Engineer: How does a helical binder hold on to a surface made mostly of loops, where nonpolar side chains lie among polar groups and exposed backbone? That is the problem this PglD N-terminal domain-containing protein from Bacteroidota poses for a 94-residue minibinder.

The target sequence: MNRLAIYGAGGMGRETACVVSRINKKAPDTWHLVGFFDDGIPAGTATAFGPVLGGIDQINAERSPLAVAIAIGNPQIISRIVQEITNPNISFPNIIDPTTDFMHPESLKMGHGNILCPGCRISCNVEIGHFNILNGDVSLRHDVTLGSCNSLMPGVKVSGGTTLGNRNFFGLASSATQYLTIANDVRVGAGAIVMQNITSAGLYTGIPAQKKK

The starting binder: MGEWRPPKAQTPSDALFEVIFHRKVEAREIFQRLPDEDKLEFVRRYREFIDDVRRIHDEAGPDDDDADLIERLERNTDAAIEAMERQAEEAARR

Co-folded model of the target and the binder:
């Protein structure tokens, strides 16, 4: 019996609960979703997918094995929540929608705690770190390396050979062209196309994407 | 489109964060799967690794822009190691 909770009871969390249900439909008894944790929503609050059970203190007080998915869209918050969970009873599974298309799973390297929503497409020789969120219809092409705590919104496309570091945010339908290096703490605005390496933190918008602040 | 340029790296504090964050995630998964009799030795080795990483960072000099972030990272890492140690000690007494 694999007990699972979702940190984050907002939209991303409820979509993640939907992915969990879809996993169970295809492979029954994979997960027993016990509810949500969220420090911004009172314990006892009901959702269509179960109750809010408390916040990070309750996760850290858990006495038996519990898997936790971190369903928060803000990369800095993802990173902070993962760090604040100190309880060794907690594990961080990958939550991968059954419709995710892995062109060459033999070459895939993937860490822990990632969430891949419906319609994601992962090419060959892709490396994915930890706690990344790939929302609906995200595409990672050949030889892409994705670090940790990145949040890629629906429809994001990362072209071949491009490397994304850590804690980056790619807004709805944004893209990066081939063989780029995008460092850390970068935010890419919705619909923007990154066409040059990005080496400093900040907000980048437009076509081609340019630093705004 | 401008010319390709090598990426400008993270600050020393970002490098420290990246190493400790990645290793903490991996260490937790390893610890959970270890036989009880191996857990204490694992915690000792992991603590030594973290202490070495800190020593290297301290020798690189202060990074005032990230002082609060690094302090929280270190405190949370110490708490996680202590929790693993307590659990390993309980398992050893059985």
């Amino acid at each position: 019996m694999n007990r699972l909770a979702i940190y984050g009871a907002g939209g991303m969390g409820r979509e993640t609960a939907c992915v969990v249900s879809r996993i169970n439909k295809k492979a029954p008894d994979t997960w027993h979703l016990v509810g949500f944790f969220d420090d911004g929503i009172p314990a006892g609050t009901a959702t269509a997918f179960g109750p809010v059970l408390g916040g990070i203190d309750q996760i850290n007080a858990e006495r038996s094995p519990l898997a936790v998915a971190i369903a928060i869209g803000n990369p800095q918050i993802i990173s902070r929540i993962v760090q604040e969970i100190t309880n060794p009873n907690i594990s961080f599974p990958n939550i991968i929608d059954p419709t995710t298309d892995f062109m060459h799973p033999e070459s895939l390297k993937m860490g822990h705690g990632n969430i891949l929503c419906p319609g994601c497409r992962i090419s060959c020789n892709v490396e994915i770190g930890h706690f990344n969120i790939l929302n609906g219809d995200v595409s990672l092409r050949h030889d892409v390396t994705l670090g940790s705590c990145n949040s890629l919104m629906p429809g994001v496309k990362v072209s071949g050979g491009t490397t994304l570091g850590n804690r980056n945010f790619f807004g709805l339908a944004s893209s990066a062209t081939q063989y780029l290096t995008i460092a850390n703490d970068v935010r890419v605005g919705a619909g923007a196309i990154v066409m040059q390496n990005i080496t400093s933190a900040g907000l980048y918008t437009g076509i081609p994407a340019q630093k705004k602040k | 489109m401008g010319e390709w340029r090598p990426p400008k790296a993270q600050t020393p504090s970002d490098a420290l964060f990246e190493v400790i964050f990645h290793r903490k995630v991996e260490a937790r998964e390893i610890f959970q799967r270890l036989p009880d009799e191996d857990k204490l030795e694992f915690v000792r080795r992991y603590r030594e690794f973290i202490d070495d990483v800190r020593r290297i960072h301290d020798e690189a000099g202060p990074d005032d822009d990230d002082a609060d972030l690094i302090e929280r990272l270190e405190r949370n890492t110490d708490a996680a190691i202590e929790a693993m140690e307590r659990q390993a000690e309980e398992a050893a007494r059985r």

Analyst: Every structure and binding effect here is a computational prediction, not a laboratory measurement. Each step is compared with the parent, meaning the best design so far.

Engineer: How would you classify N76M: enhancing, neutral or detrimental?

Analyst: Strongly detrimental to predicted affinity. In the parent, N76 on binder helix 3 rests against target Q83. With methionine, the binder has no reliable placement, so there are no new contacts to read. A long, flexible, nonpolar side chain may be a poor partner for that polar spot, but this is an inference.

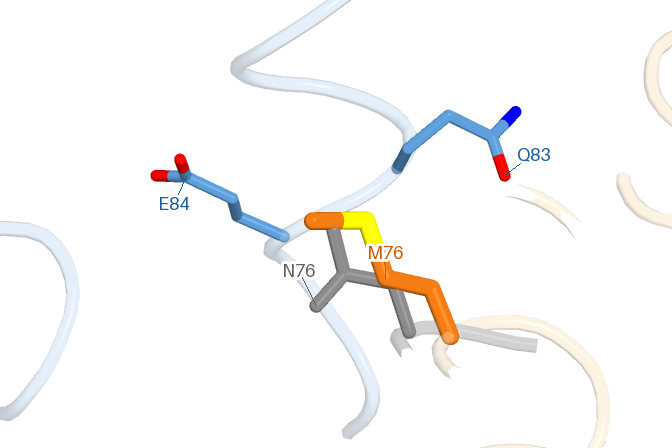
N76M near target Q83 and E84, with the old side chain in gray, the new one in orange and target residues in blue. Each close-up shows one of several predicted models, with close polar atoms joined by dashes; the text follows the consensus of the predictions, so the two can differ.

Engineer: Suppose A80L goes in. What happens to binding?

Analyst: Predicted binding increases, and A80L is carried forward. Alanine at this helix 3 position touches only target T86, while leucine reaches P88 as well. The larger side chain plausibly covers this loop better. Elsewhere, binder R28 and N76 gain hydrogen bonds to the backbone of target I90 and Q83, respectively, while binder K24 loses its bond to Q83.

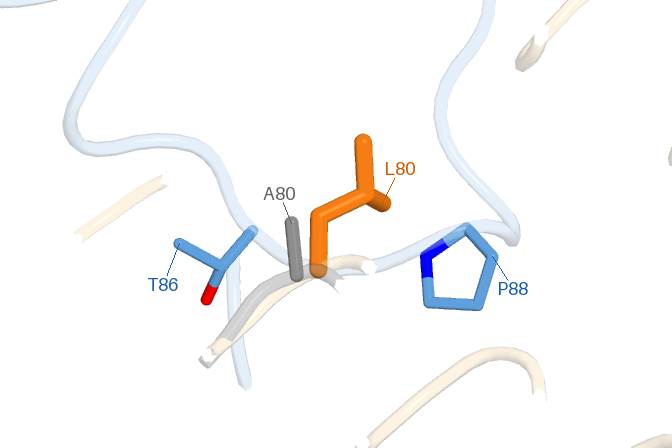
A80L beside target T86 and P88.

Engineer: Does N76H reduce the binder's affinity?

Analyst: No, modelled affinity seems steady, and the parent keeps N76. The asparagine lies against target Q83 and T86 and hydrogen-bonds to the Q83 backbone. Histidine gives up that bond but keeps both neighbours and adds target E84. Unlike methionine, it offers a polar ring, which may be why it is tolerated.

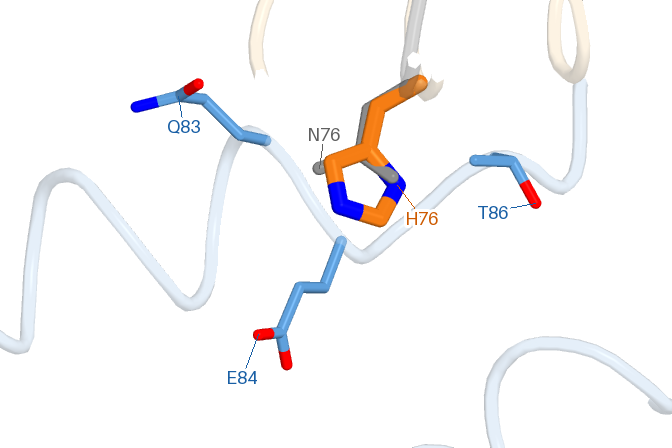
N76H with target Q83, E84 and T86.

Engineer: Gain, loss or no change from W4Y?

Analyst: No appreciable change is predicted, so W4 stays. From the binder's N-terminal loop, tryptophan spreads across target E127, I128, G129, H130 and G147. The smaller tyrosine still covers I128, G129 and G147. Glycines leave the backbone accessible to a flat ring, and either aromatic seems able to use that surface.

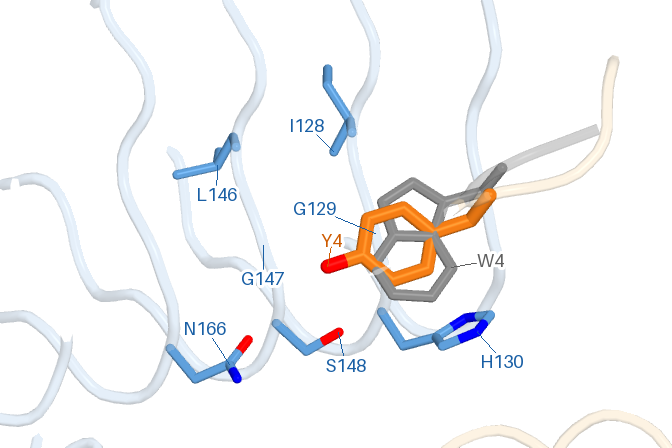
W4Y with nearby target residues, including I128, G129, H130 and G147.

Engineer: Is L80T enhancing, neutral or detrimental?

Analyst: Neutral in the predictions, and leucine remains. Threonine keeps the contact with target T86 but falls short of P88, and the backbone hydrogen bonds that arrived with leucine disappear. That qualifies the earlier step: neither those bonds nor reaching P88 from this position looks essential. An uncharged side chain somewhat larger than alanine may be enough.

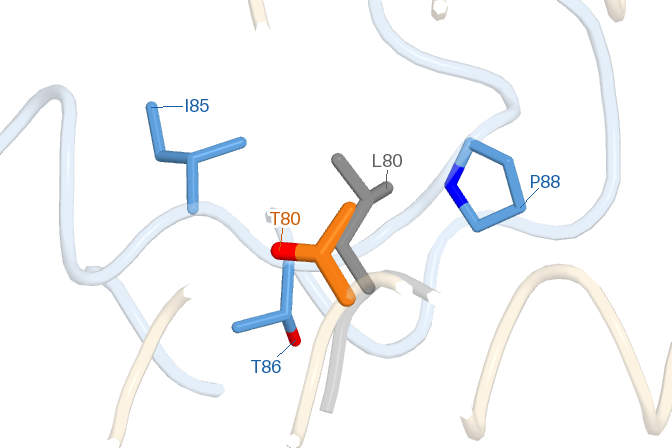
L80T alongside target I85, T86 and P88.

Engineer: What happens to binding with F17W?

Analyst: Computed binding increases, and F17W joins the parent. On binder helix 1, phenylalanine only grazes target S79, Q83 and R167. Tryptophan settles against target C149, N166 and R167, so its broader ring probably fills space that phenylalanine leaves open. The design improves even though binder N76 loses its hydrogen bond to target Q83 and its contact with T86.

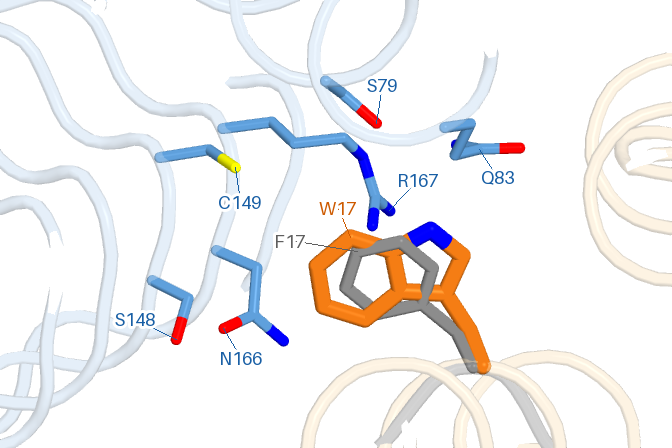
F17W among target S79, Q83, S148, C149, N166 and R167.

Engineer: Does F21S reduce affinity for the target?

Analyst: Yes, predicted affinity falls sharply, so F21 stays. This helix 1 phenylalanine sits against target V82, F131, S148 and C149, a largely nonpolar patch. The serine variant has no dependable bound arrangement. A small hydroxyl side chain presumably cannot replace the ring's close packing or shield that patch from water.

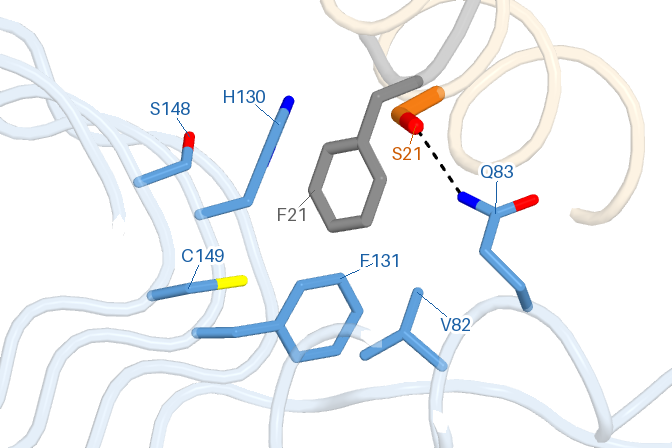
F21S facing target residues that include V82, F131, S148 and C149.

Engineer: Is R5G a gain, a loss or no change?

Analyst: Essentially no change in modelled binding, and the parent keeps R5. This loop arginine only brushes target E127, and glycine makes no lasting contact. Binder H22 picks up packing against target H130, while binder W4 loses E127. Opposite charges can attract, but this glancing pair appears to contribute little.

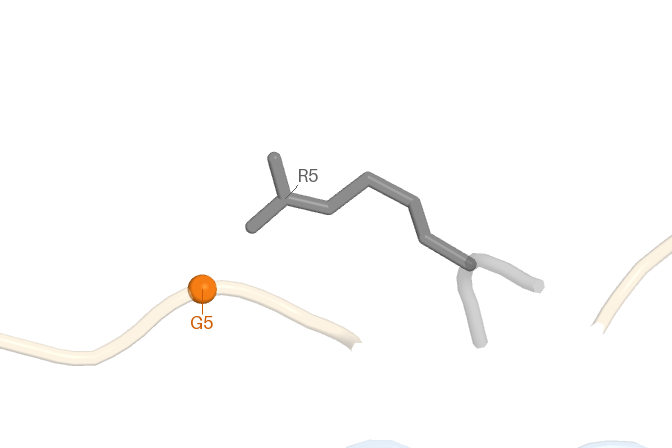
R5G, with the old binder laid onto the new pose.

Engineer: How would you classify the effect of F21Y?

Analyst: Severely detrimental, by prediction, and it is not kept. Phenylalanine's seat on target V82, F131, S148 and C149 gives way to a complex too uncertain to interpret. Tyrosine adds only a hydroxyl, so I infer that the ring's tip has little spare room, or that a polar group would be buried there without a partner.

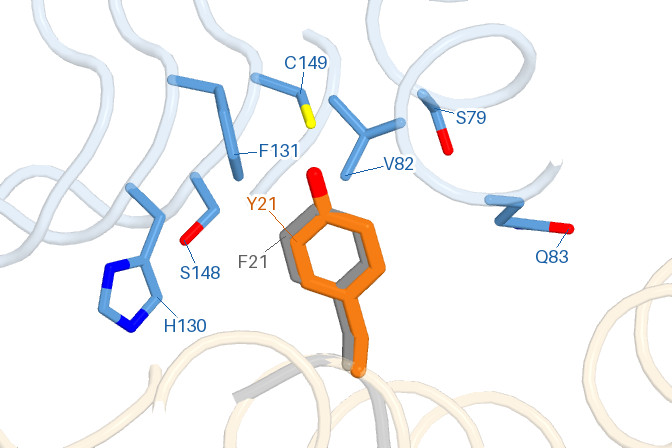
F21Y with surrounding target residues, including S79, V82, F131 and C149.

Engineer: Suppose F21L and N76H go in together. What happens?

Analyst: Binding is expected to decrease, and the parent stands. Leucine retains target F131 but loses V82, S148 and C149. Histidine adds target E84 to the existing Q83 contact. Binder R28 and Q32 also lose their hydrogen bonds to the target I90 backbone. Since N76H alone is neutral in an earlier parent, suspicion falls on F21L, though this step does not separate them.

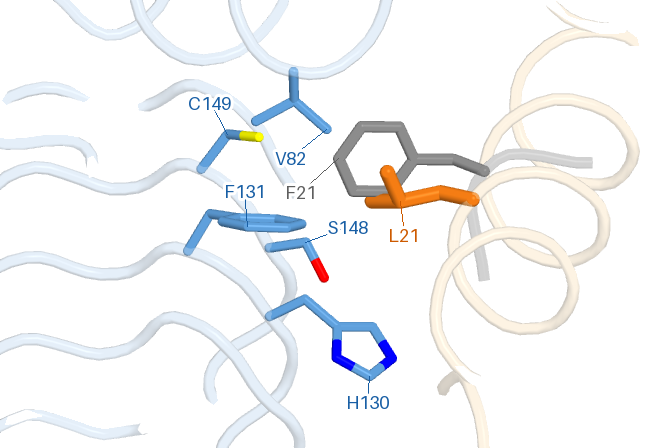
F21L near target V82, H130, F131, S148 and C149.

Engineer: Does E18N weaken the interaction?

Analyst: No, computed affinity seems to increase, and E18N is carried forward. On helix 1, glutamate and asparagine both hydrogen-bond to target N166, and the only difference elsewhere is that binder R28 stops packing against target I85. The contacts therefore do not explain the gain. Possibly a neutral amide makes the bond at a lower cost in shed water than a carboxylate does.

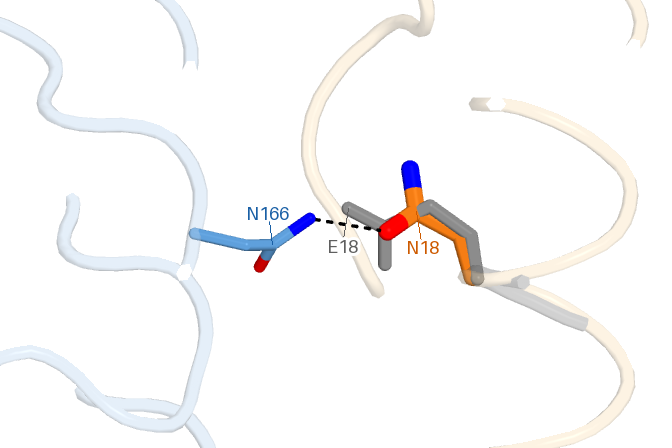
E18N next to target N166.

Engineer: Gain, loss or no change from F21W with N76E?

Analyst: A large predicted loss, so neither is kept. In the parent, binder F21 contacts target V82, Q83, F131, S148 and C149, and binder N76 also leans on Q83. The variant cannot be placed with any certainty. Tryptophan might crowd the nonpolar patch, and glutamate might repel target E84, but the loss cannot be assigned to either change alone.

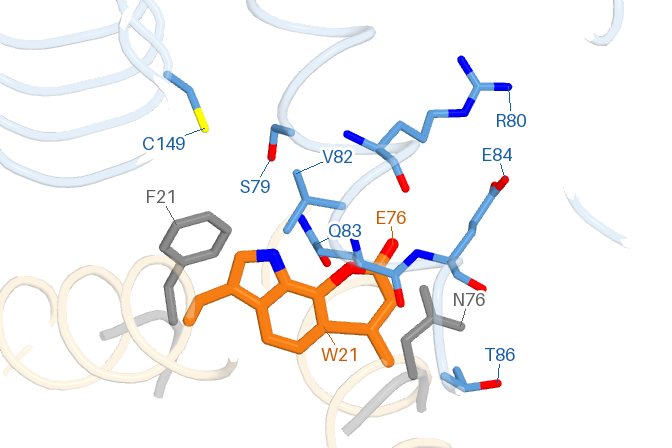
F21W and N76E laid onto the earlier design's pose, near target residues including V82, Q83, E84 and C149.

Engineer: Taken together, are E29A and E74L enhancing, neutral or detrimental?

Analyst: Enhancing, according to the predictions, and both enter the parent. E29 on helix 1 touches target H112, a contact that alanine gives up. Position 74 on helix 3 has no persistent target contact as either glutamate or leucine.

Elsewhere, binder K24 regains its hydrogen bond to the target Q83 backbone, and binder D66 no longer sits near the like-charged target D185. Against that, binder W17 loses target S148, and binder L73 loses a backbone hydrogen bond to target Q83. The benefit may be indirect, perhaps from less negative charge or a small shift in seating, and neither change can take the credit alone.

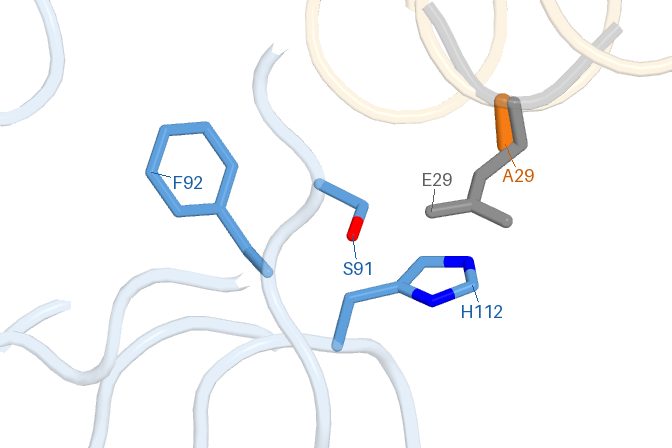
E29A with target S91, F92 and H112.

Engineer: If E3A is introduced, what happens to binding?

Analyst: Predicted binding stays put, and so does the parent. Glutamate and alanine at this binder loop position both make only fleeting contact with target K109. With no steady salt bridge to lose, removing the charge apparently costs little.

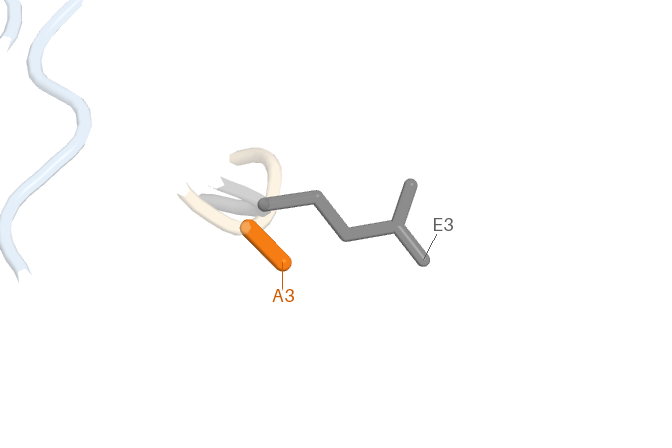
A close-up of E3A on the binder.

Engineer: Does L80K lower affinity?

Analyst: Yes, modelled affinity drops steeply, so leucine stays. Lysine still meets target T86 but loses P88. Its neighbours let go too: binder A79 leaves T86, and binder M84 leaves P88. Threonine also misses P88 without a penalty, so the likelier cause is a long, charged side chain disturbing how this stretch of helix 3 lies on the target loop.

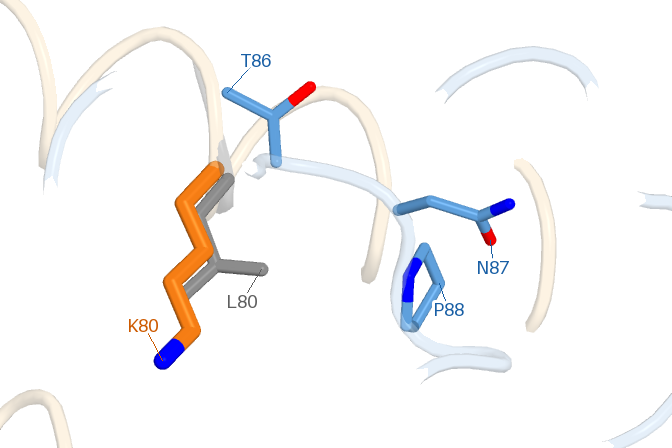
L80K beside target T86, N87 and P88.

Engineer: Gain, loss or no change from F21L by itself?

Analyst: A loss in predicted binding, and F21 is retained. Leucine again holds only target F131, giving up V82, S148 and C149, and binder Q32 again loses its bond to the target I90 backbone. Binder W17 picks up S148 and C149, evidently without making up the difference. The loss is milder than with serine or tyrosine, suggesting that leucine has suitable chemistry but an incomplete fit.

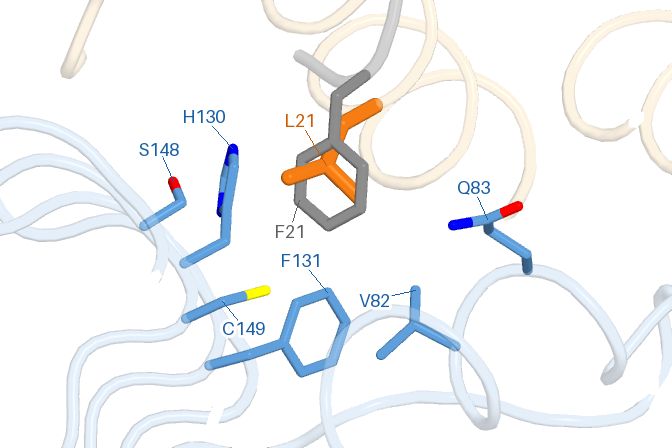
F21L among target V82, Q83, H130, F131, S148 and C149.

Engineer: Which design ranks highest overall?

Analyst: The one carrying F17W, E18N, E29A, E74L and A80L. It is predicted to bind far better than the start, with a confidently modelled interface.

Its sequence: MGEWRPPKAQTPSDALWNVIFHRKVEARAIFQRLPDEDKLEFVRRYREFIDDVRRIHDEAGPDDDDADLIERLLRNTDALIEAMERQAEEAARR

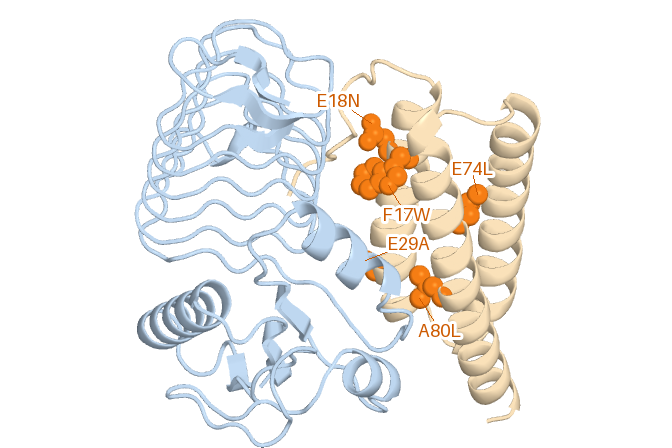
The whole final complex, with the target in pale blue, the binder in pale orange and side chains that differ from the start as orange spheres.

Engineer: So what does this target want from a binder?

Analyst: On helix 1, the predictions favor phenylalanine at 21 against target V82, F131 and C149, tryptophan at 17 against target N166 and R167, and asparagine at 18 bonding to N166. Binder K24, R28 and Q32 hydrogen-bond to the target backbone between Q83 and I90, though no step changes them directly.

On helix 3, they favor an uncharged residue larger than alanine at 80, leucine or threonine, over target T86, and asparagine or histidine at 76 beside target Q83. Alanine at binder position 29 and leucine at 74 are supported only as a pair. The binder's N-terminal loop is more forgiving, accepting tyrosine at 4 and loss of charge at 3 or 5.

The predictions argue against lysine at 80, methionine at 76, and serine, tyrosine or, less severely, leucine at 21, as well as F21W combined with N76E.